# A minibinder on a helical face of sulfhydryl oxidase

The binder covers a mostly helical surface of a sulfhydryl oxidase from Agaricomycetes, where nonpolar side chains lie between two arginines, beside a proline-rich loop. All structures and effects described here come from a prediction model and may not reflect real binding.

Target: MAALASGAPRVAPTTPATPAPTPEYPEHCPPDVERLGRSTWTFLHTTAAYFPDRPSPTQRANMLMLLRALPTLYPCGHCADHLGSEMATHPPDVSSRAALSRWLCERHNEVNERLGKERFDCGLRSLDERWKDGPNDGSCG

Starting binder, 68 residues: DVRDNFSEEQLKTMKLYAEALKDEDDIEELKKLFIMAMRAEGFGEFMKTEEDVDKVFEVFKEFVEEAR

Computed backbone of the complex, before any changes:
């Protein structure tokens, strides 16, 4: 899905002569496709990062139901149809946290490639740094 | 034959859940999760009566054994 790309936040330019930054997106407006996509990837990656290392049958079935339902509900029909097609080719791997995190990263990289964005490293250490633990230097607290 | 009521894609979907549920040894819990999954996938039209559920569940159990 193009809308699910993990993009850098939109940077509001701040001029040297103006103290107040321009908001990236008006607070009273509904999310556009790009904003929804970033939130969706954040939710999915975070959910995968905290998935159990040894999920129960119930947890595996629930995760599979969640991921397979997403294309049927997502408010961008073209995006949803593409994600559904990719899942048919590459079914979600819900066997473990590591497997799910890697699967999701690979689907995200397919979207990034179509958008001309750089690929992420799908190694679990890199994914945990990005979506769960933050960098080892403690800068995210 | 109950399998004839399902498309090839629908049978693949059942096998995906069979793989996810293959180590659930409690038959009552397996059946409960099976029913939830099939309804979530939109297969409820094939499972309107308890007899229908039982027939489809027998096929599902075969897929679970294949996954084990």

Each design alters the running best, initially the starting binder, and is compared with it. Swaps are always in the binder.

## Both binder helices

Would L to F at position 21, M to P at 36 and E to Q at 41 disrupt binding? These residues respectively touch target P57, rest on M65 and form a salt bridge with R68.

Result: Yes, predicted binding is badly disrupted, with no reliable pose. Proline may break the second helix, but the swaps cannot be judged separately.

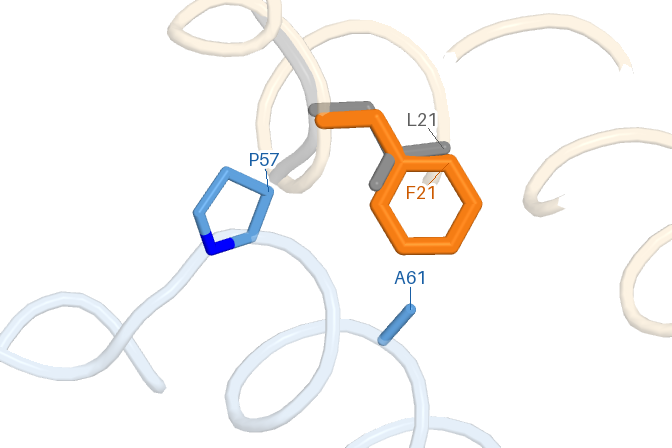
L to F at 21, overlaid on the earlier pose near P57 and A61, with the old side chain gray, the new orange and target residues blue. Here and below, any dashes link polar atoms that lie close in one sampled model; only those that persist from model to model count as bonds in the text.

Could L to F at position 16 boost binding? This first-helix leucine nestles among target L64, R68 and P91.

Result: No, predicted binding falls sharply, and the model cannot place the binder confidently. A rigid ring may not fit this niche.

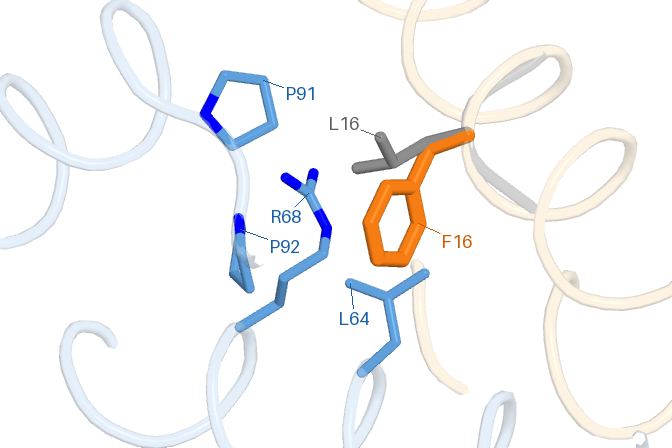
L to F at 16, overlaid on the earlier pose near L64, R68, P91 and P92.

Would L to Q at position 16, D to S at 23 and A to V at 37 raise or lower binding? Besides L16's niche, this involves loop residue D23's salt bridge to target R60 and A37's faint contact with M65.

Result: Lower it, the model predicts. Q16 hydrogen-bonds to target R68, binder T13 and Y17 lean on that arginine, and V37 meets M65. These gains apparently cannot repay the lost leucine packing and salt bridge.

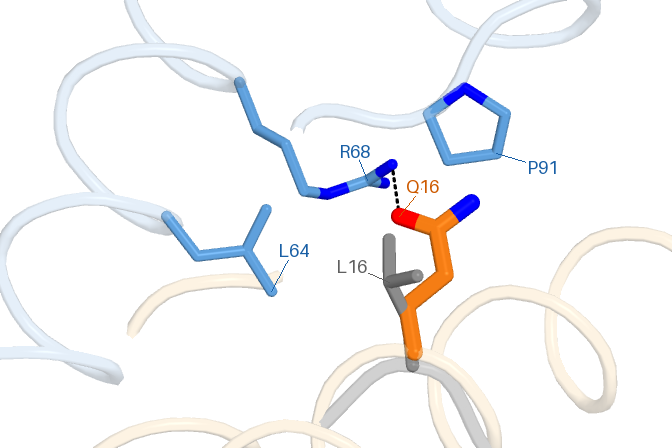
L to Q at 16, with target L64, R68 and P91.

## Around target P57 and R60

Suppose we swap D to G at position 4, L to I at 21 and G to N at 44. Would binding be poorer? L21 touches target P57; the other two sit in loops without lasting target contact.

Result: No, predicted binding improves, and this design becomes the running best. I21 keeps the P57 contact, and binder Y17 now reaches R68. No swap can take sole credit.

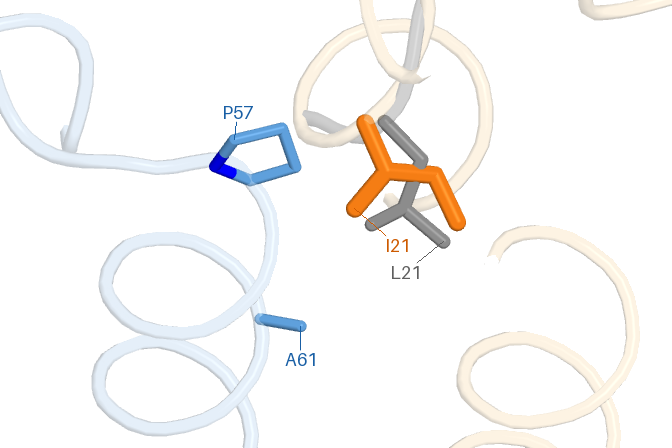
L to I at 21, with target P57 and A61.

Would D to E at position 23 disrupt binding? The aspartate pairs with target R60.

Result: Yes, severely, in the prediction. The salt bridge survives, but binder L16 and Y17 leave R68, and binder K12 loses a hydrogen bond to the backbone of target A88. The longer acid may shift the whole helix.

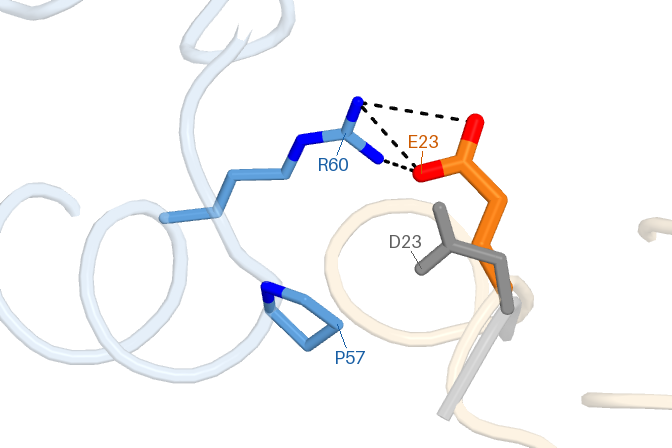
D to E at 23, with target P57 and R60.

Could Y to Q at position 17, D to P at 23 and E to S at 41 boost binding? Y17 lies across target L64, M65 and R68, while the acids pair with R60 and R68.

Result: No, predicted binding drops steeply, leaving no dependable pose. Removing a central ring and both salt bridges probably costs too much.

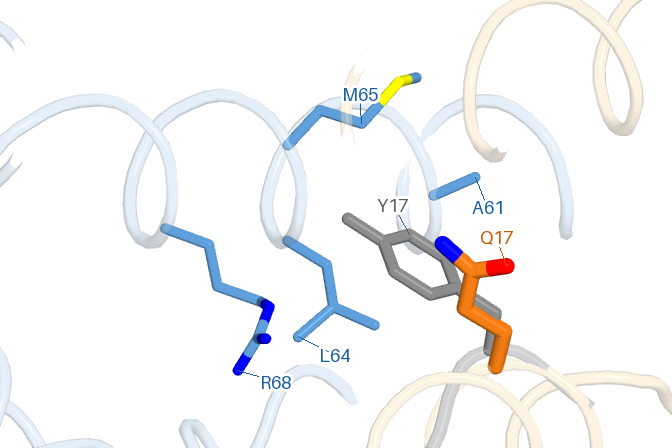
Y to Q at 17, overlaid on the earlier pose near A61, L64, M65 and R68.

Would I to Y at position 21 raise or lower binding? The isoleucine sits against target P57.

Result: Lower it greatly, the model predicts, with no convincing placement. Aromatic bulk may be the problem, which would also fit the earlier phenylalanine design.

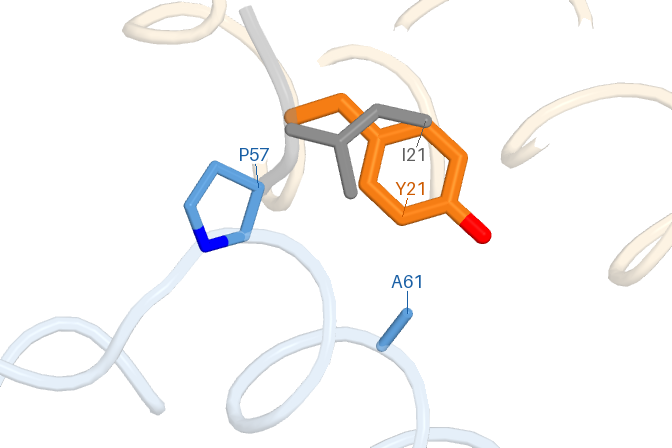
I to Y at 21, with target P57 and A61.

Suppose we swap A to E at position 37, where the second helix grazes target M65. Would binding be poorer?

Result: Yes, predicted binding is much poorer. E37 touches target A61, and the K12 bond to A88 disappears. A charge probably suits this nonpolar spot badly.

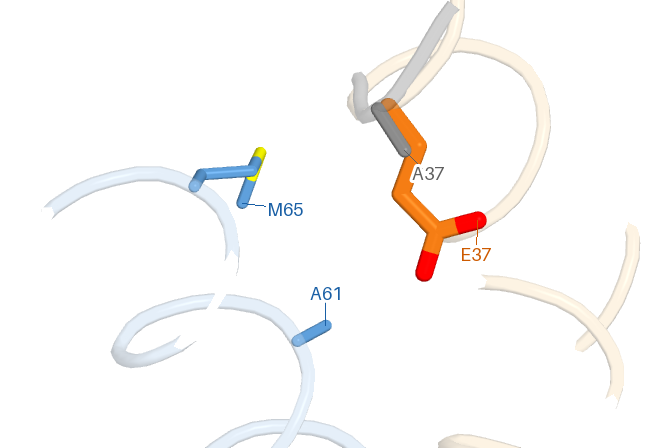
A to E at 37, with target A61 and M65.

Would E to K at position 24 disrupt binding? This loop glutamate rests on target P57.

Result: Yes, predicted binding suffers heavily, and the pose becomes uncertain. A positive charge near target R60 may be unwelcome, though E24 has no salt bridge to lose.

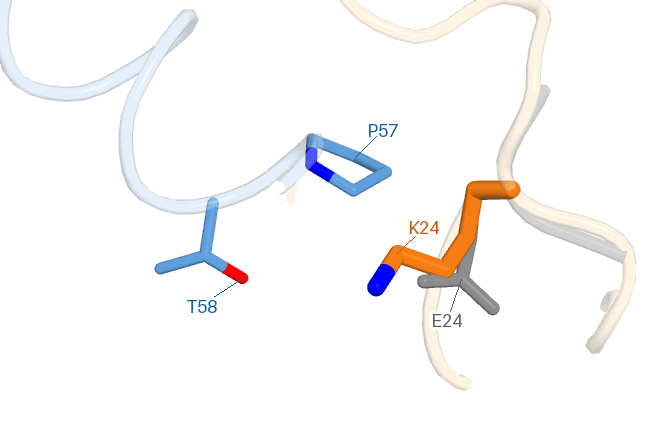
E to K at 24, overlaid on the earlier pose near P57 and T58.

## Around target M65 and T58

Could D to W at position 23, M to W at 36 and A to W at 40 boost binding? D23 pairs with target R60; the others touch M65.

Result: No, predicted binding is far weaker, without a trustworthy pose. Crowding and the missing salt bridge could both contribute.

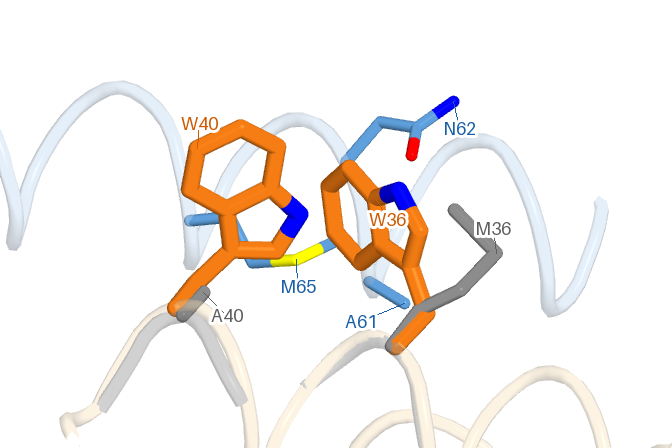
M to W at 36 and A to W at 40, overlaid on the earlier pose near A61, N62 and M65.

Would L to Y at position 33 raise or lower binding? This second-helix leucine covers target P57 and T58.

Result: Lower it substantially, by prediction. Y33 keeps only T58. Binder A20 gains packing against R60, but L16 loses L64 and R68, suggesting that the ring tilts the binder.

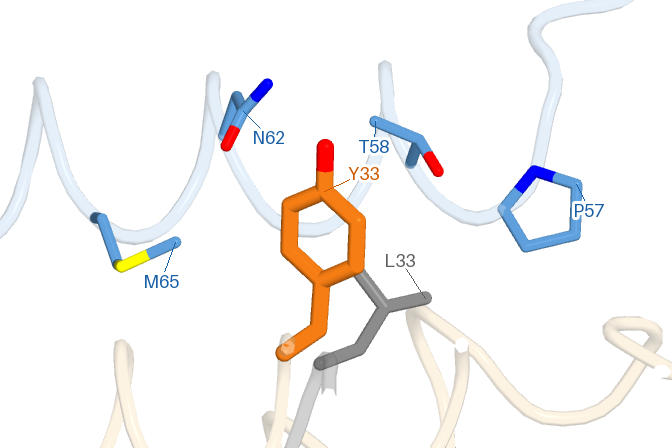
L to Y at 33, with target P57, T58, N62 and M65.

Suppose we swap Y to M at position 17, whose ring spans target L64, M65 and R68. Would binding be poorer?

Result: Yes, far poorer in the model, which finds no settled pose. A flexible nonpolar chain apparently cannot replace tyrosine's flat surface.

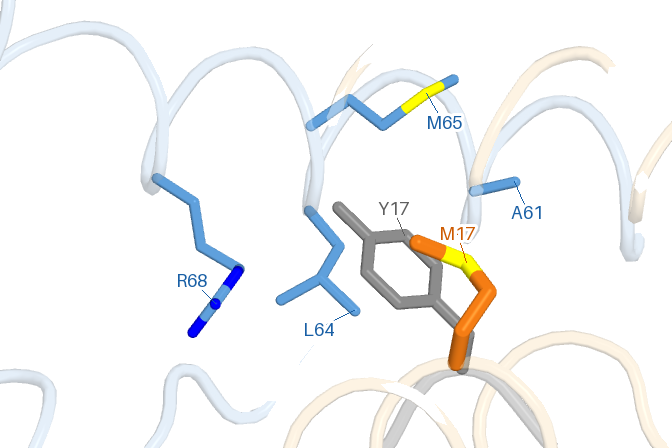
Y to M at 17, with target A61, L64, M65 and R68.

Would E to Y at position 24, the loop residue against target P57, disrupt binding?

Result: Yes, the predicted loss is large. Y24 keeps P57 and hydrogen-bonds to T58, while binder Y17 loses R68. These contacts do not readily explain so large a drop.

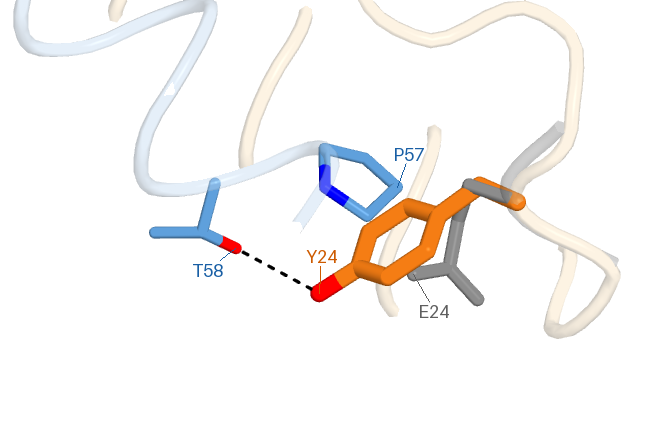
E to Y at 24, with target P57 and T58.

Could Y to W at position 17, over target L64, M65 and R68, boost binding?

Result: No, predicted binding declines sharply. W17 covers A61, L64 and M65 but misses R68, and binder T13 loses its hydrogen bond to that arginine. The site seems to want tyrosine's particular shape.

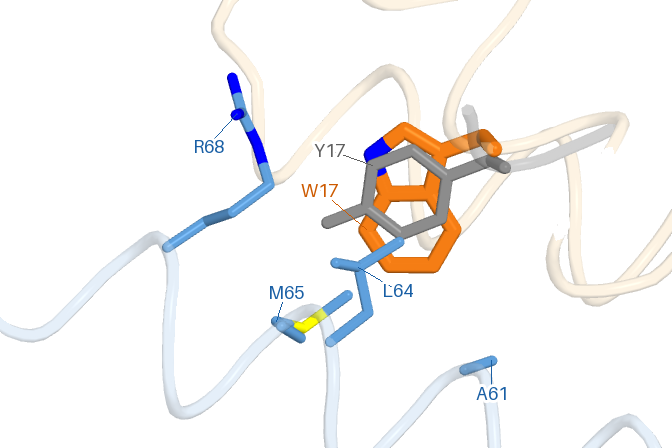
Y to W at 17, with target A61, L64, M65 and R68.

Would M to K at position 36 raise or lower binding? The methionine lies against target M65.

Result: Raise it, the model predicts, making this design the running best. K36 still touches M65 and adds a hydrogen bond to target N62. Lysine's carbon chain probably preserves the packing while its amine reaches a polar partner.

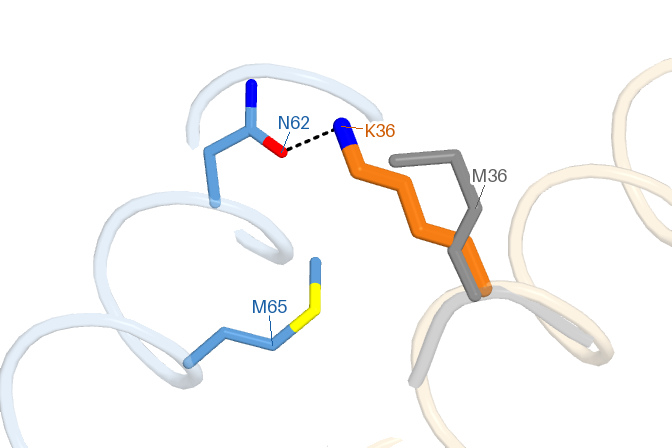
M to K at 36, with target N62 and M65.

## Target R68 and the neighboring surface

Suppose we swap T to I at position 13, where the first helix hydrogen-bonds to target R68. Would binding be poorer?

Result: No, predicted binding is about as good, and the running best keeps threonine. I13 packs against R68 while binder L16 loses that contact, apparently an even trade.

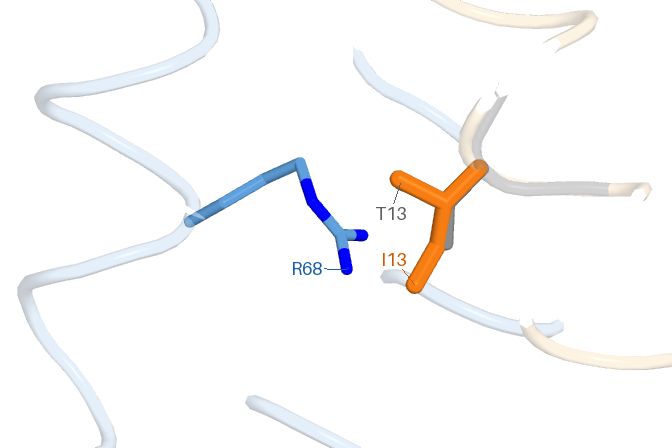
T to I at 13, with target R68.

Would E to D at position 24, L to T at 33 and A to W at 40 disrupt binding? E24 touches target P57, L33 covers P57 and T58, and A40 meets M65.

Result: Yes, predicted binding is greatly weakened. D24 keeps P57, and W40 touches M65 and A69 and hydrogen-bonds to M65's backbone. However, T33 only brushes T58 and A61, and binder L16 and E41 lose packing against P91 and R68, respectively. Blame cannot be assigned to one swap.

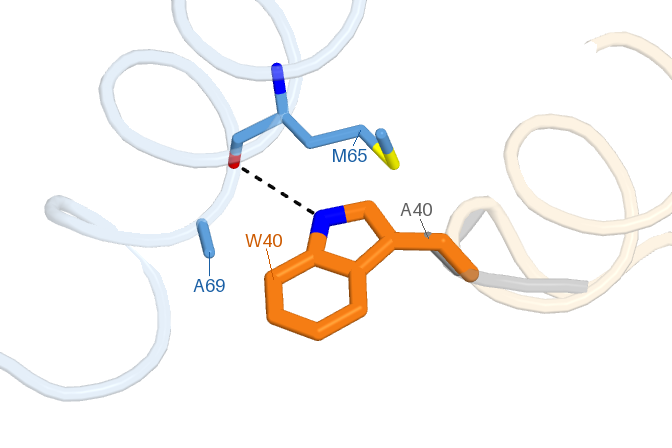
A to W at 40, with target M65 and A69.

Could A to D at position 20 boost binding? This first-helix alanine makes a backbone hydrogen bond with target R60.

Result: No, predicted binding plunges, with no credible pose. Despite the nearby arginine, there is probably too little room for a carboxylate.

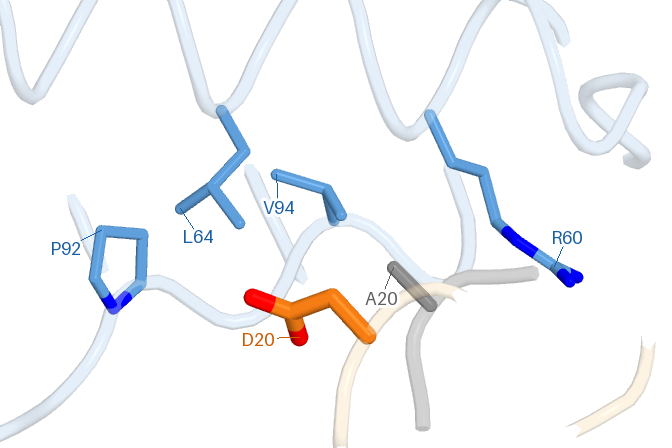
A to D at 20, with target R60, L64, P92 and V94.

## What the target wants

The best design carries D to G at 4, L to I at 21, M to K at 36 and G to N at 44. It has a confidently modelled interface and far better predicted binding than the start.

Final binder: DVRGNFSEEQLKTMKLYAEAIKDEDDIEELKKLFIKAMRAEGFNEFMKTEEDVDKVFEVFKEFVEEAR

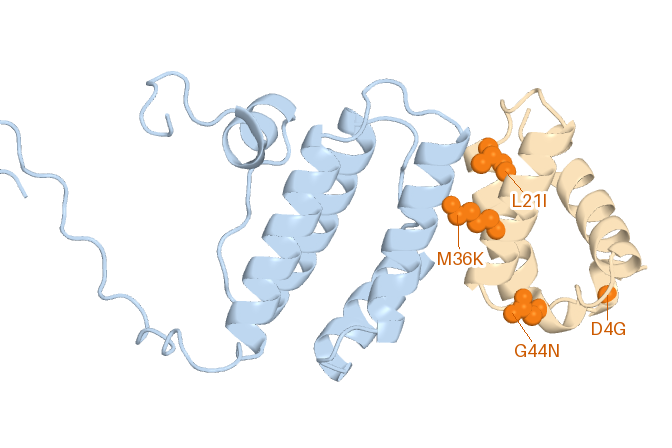
The final complex, with the target pale blue, the binder pale orange and changed side chains as orange spheres.

The predictions favor closely fitted packing: binder L16 among target L64, R68 and P91, Y17 across L64, M65 and R68, and aliphatic I21 and L33 around P57. Small alanines appear to suit positions 20, 37 and 40.

On the polar side, they favor the short acid D23 for target R60, E41 for R68, E24 beside P57, and K36 reaching over M65 to N62. Position 13 accepts threonine or isoleucine.

They argue against larger rings at 16, 17, 21, 24 and 33, acids at 20 and 37, and lysine at 24. A new contact often comes with losses elsewhere, so judge each swap across the whole interface.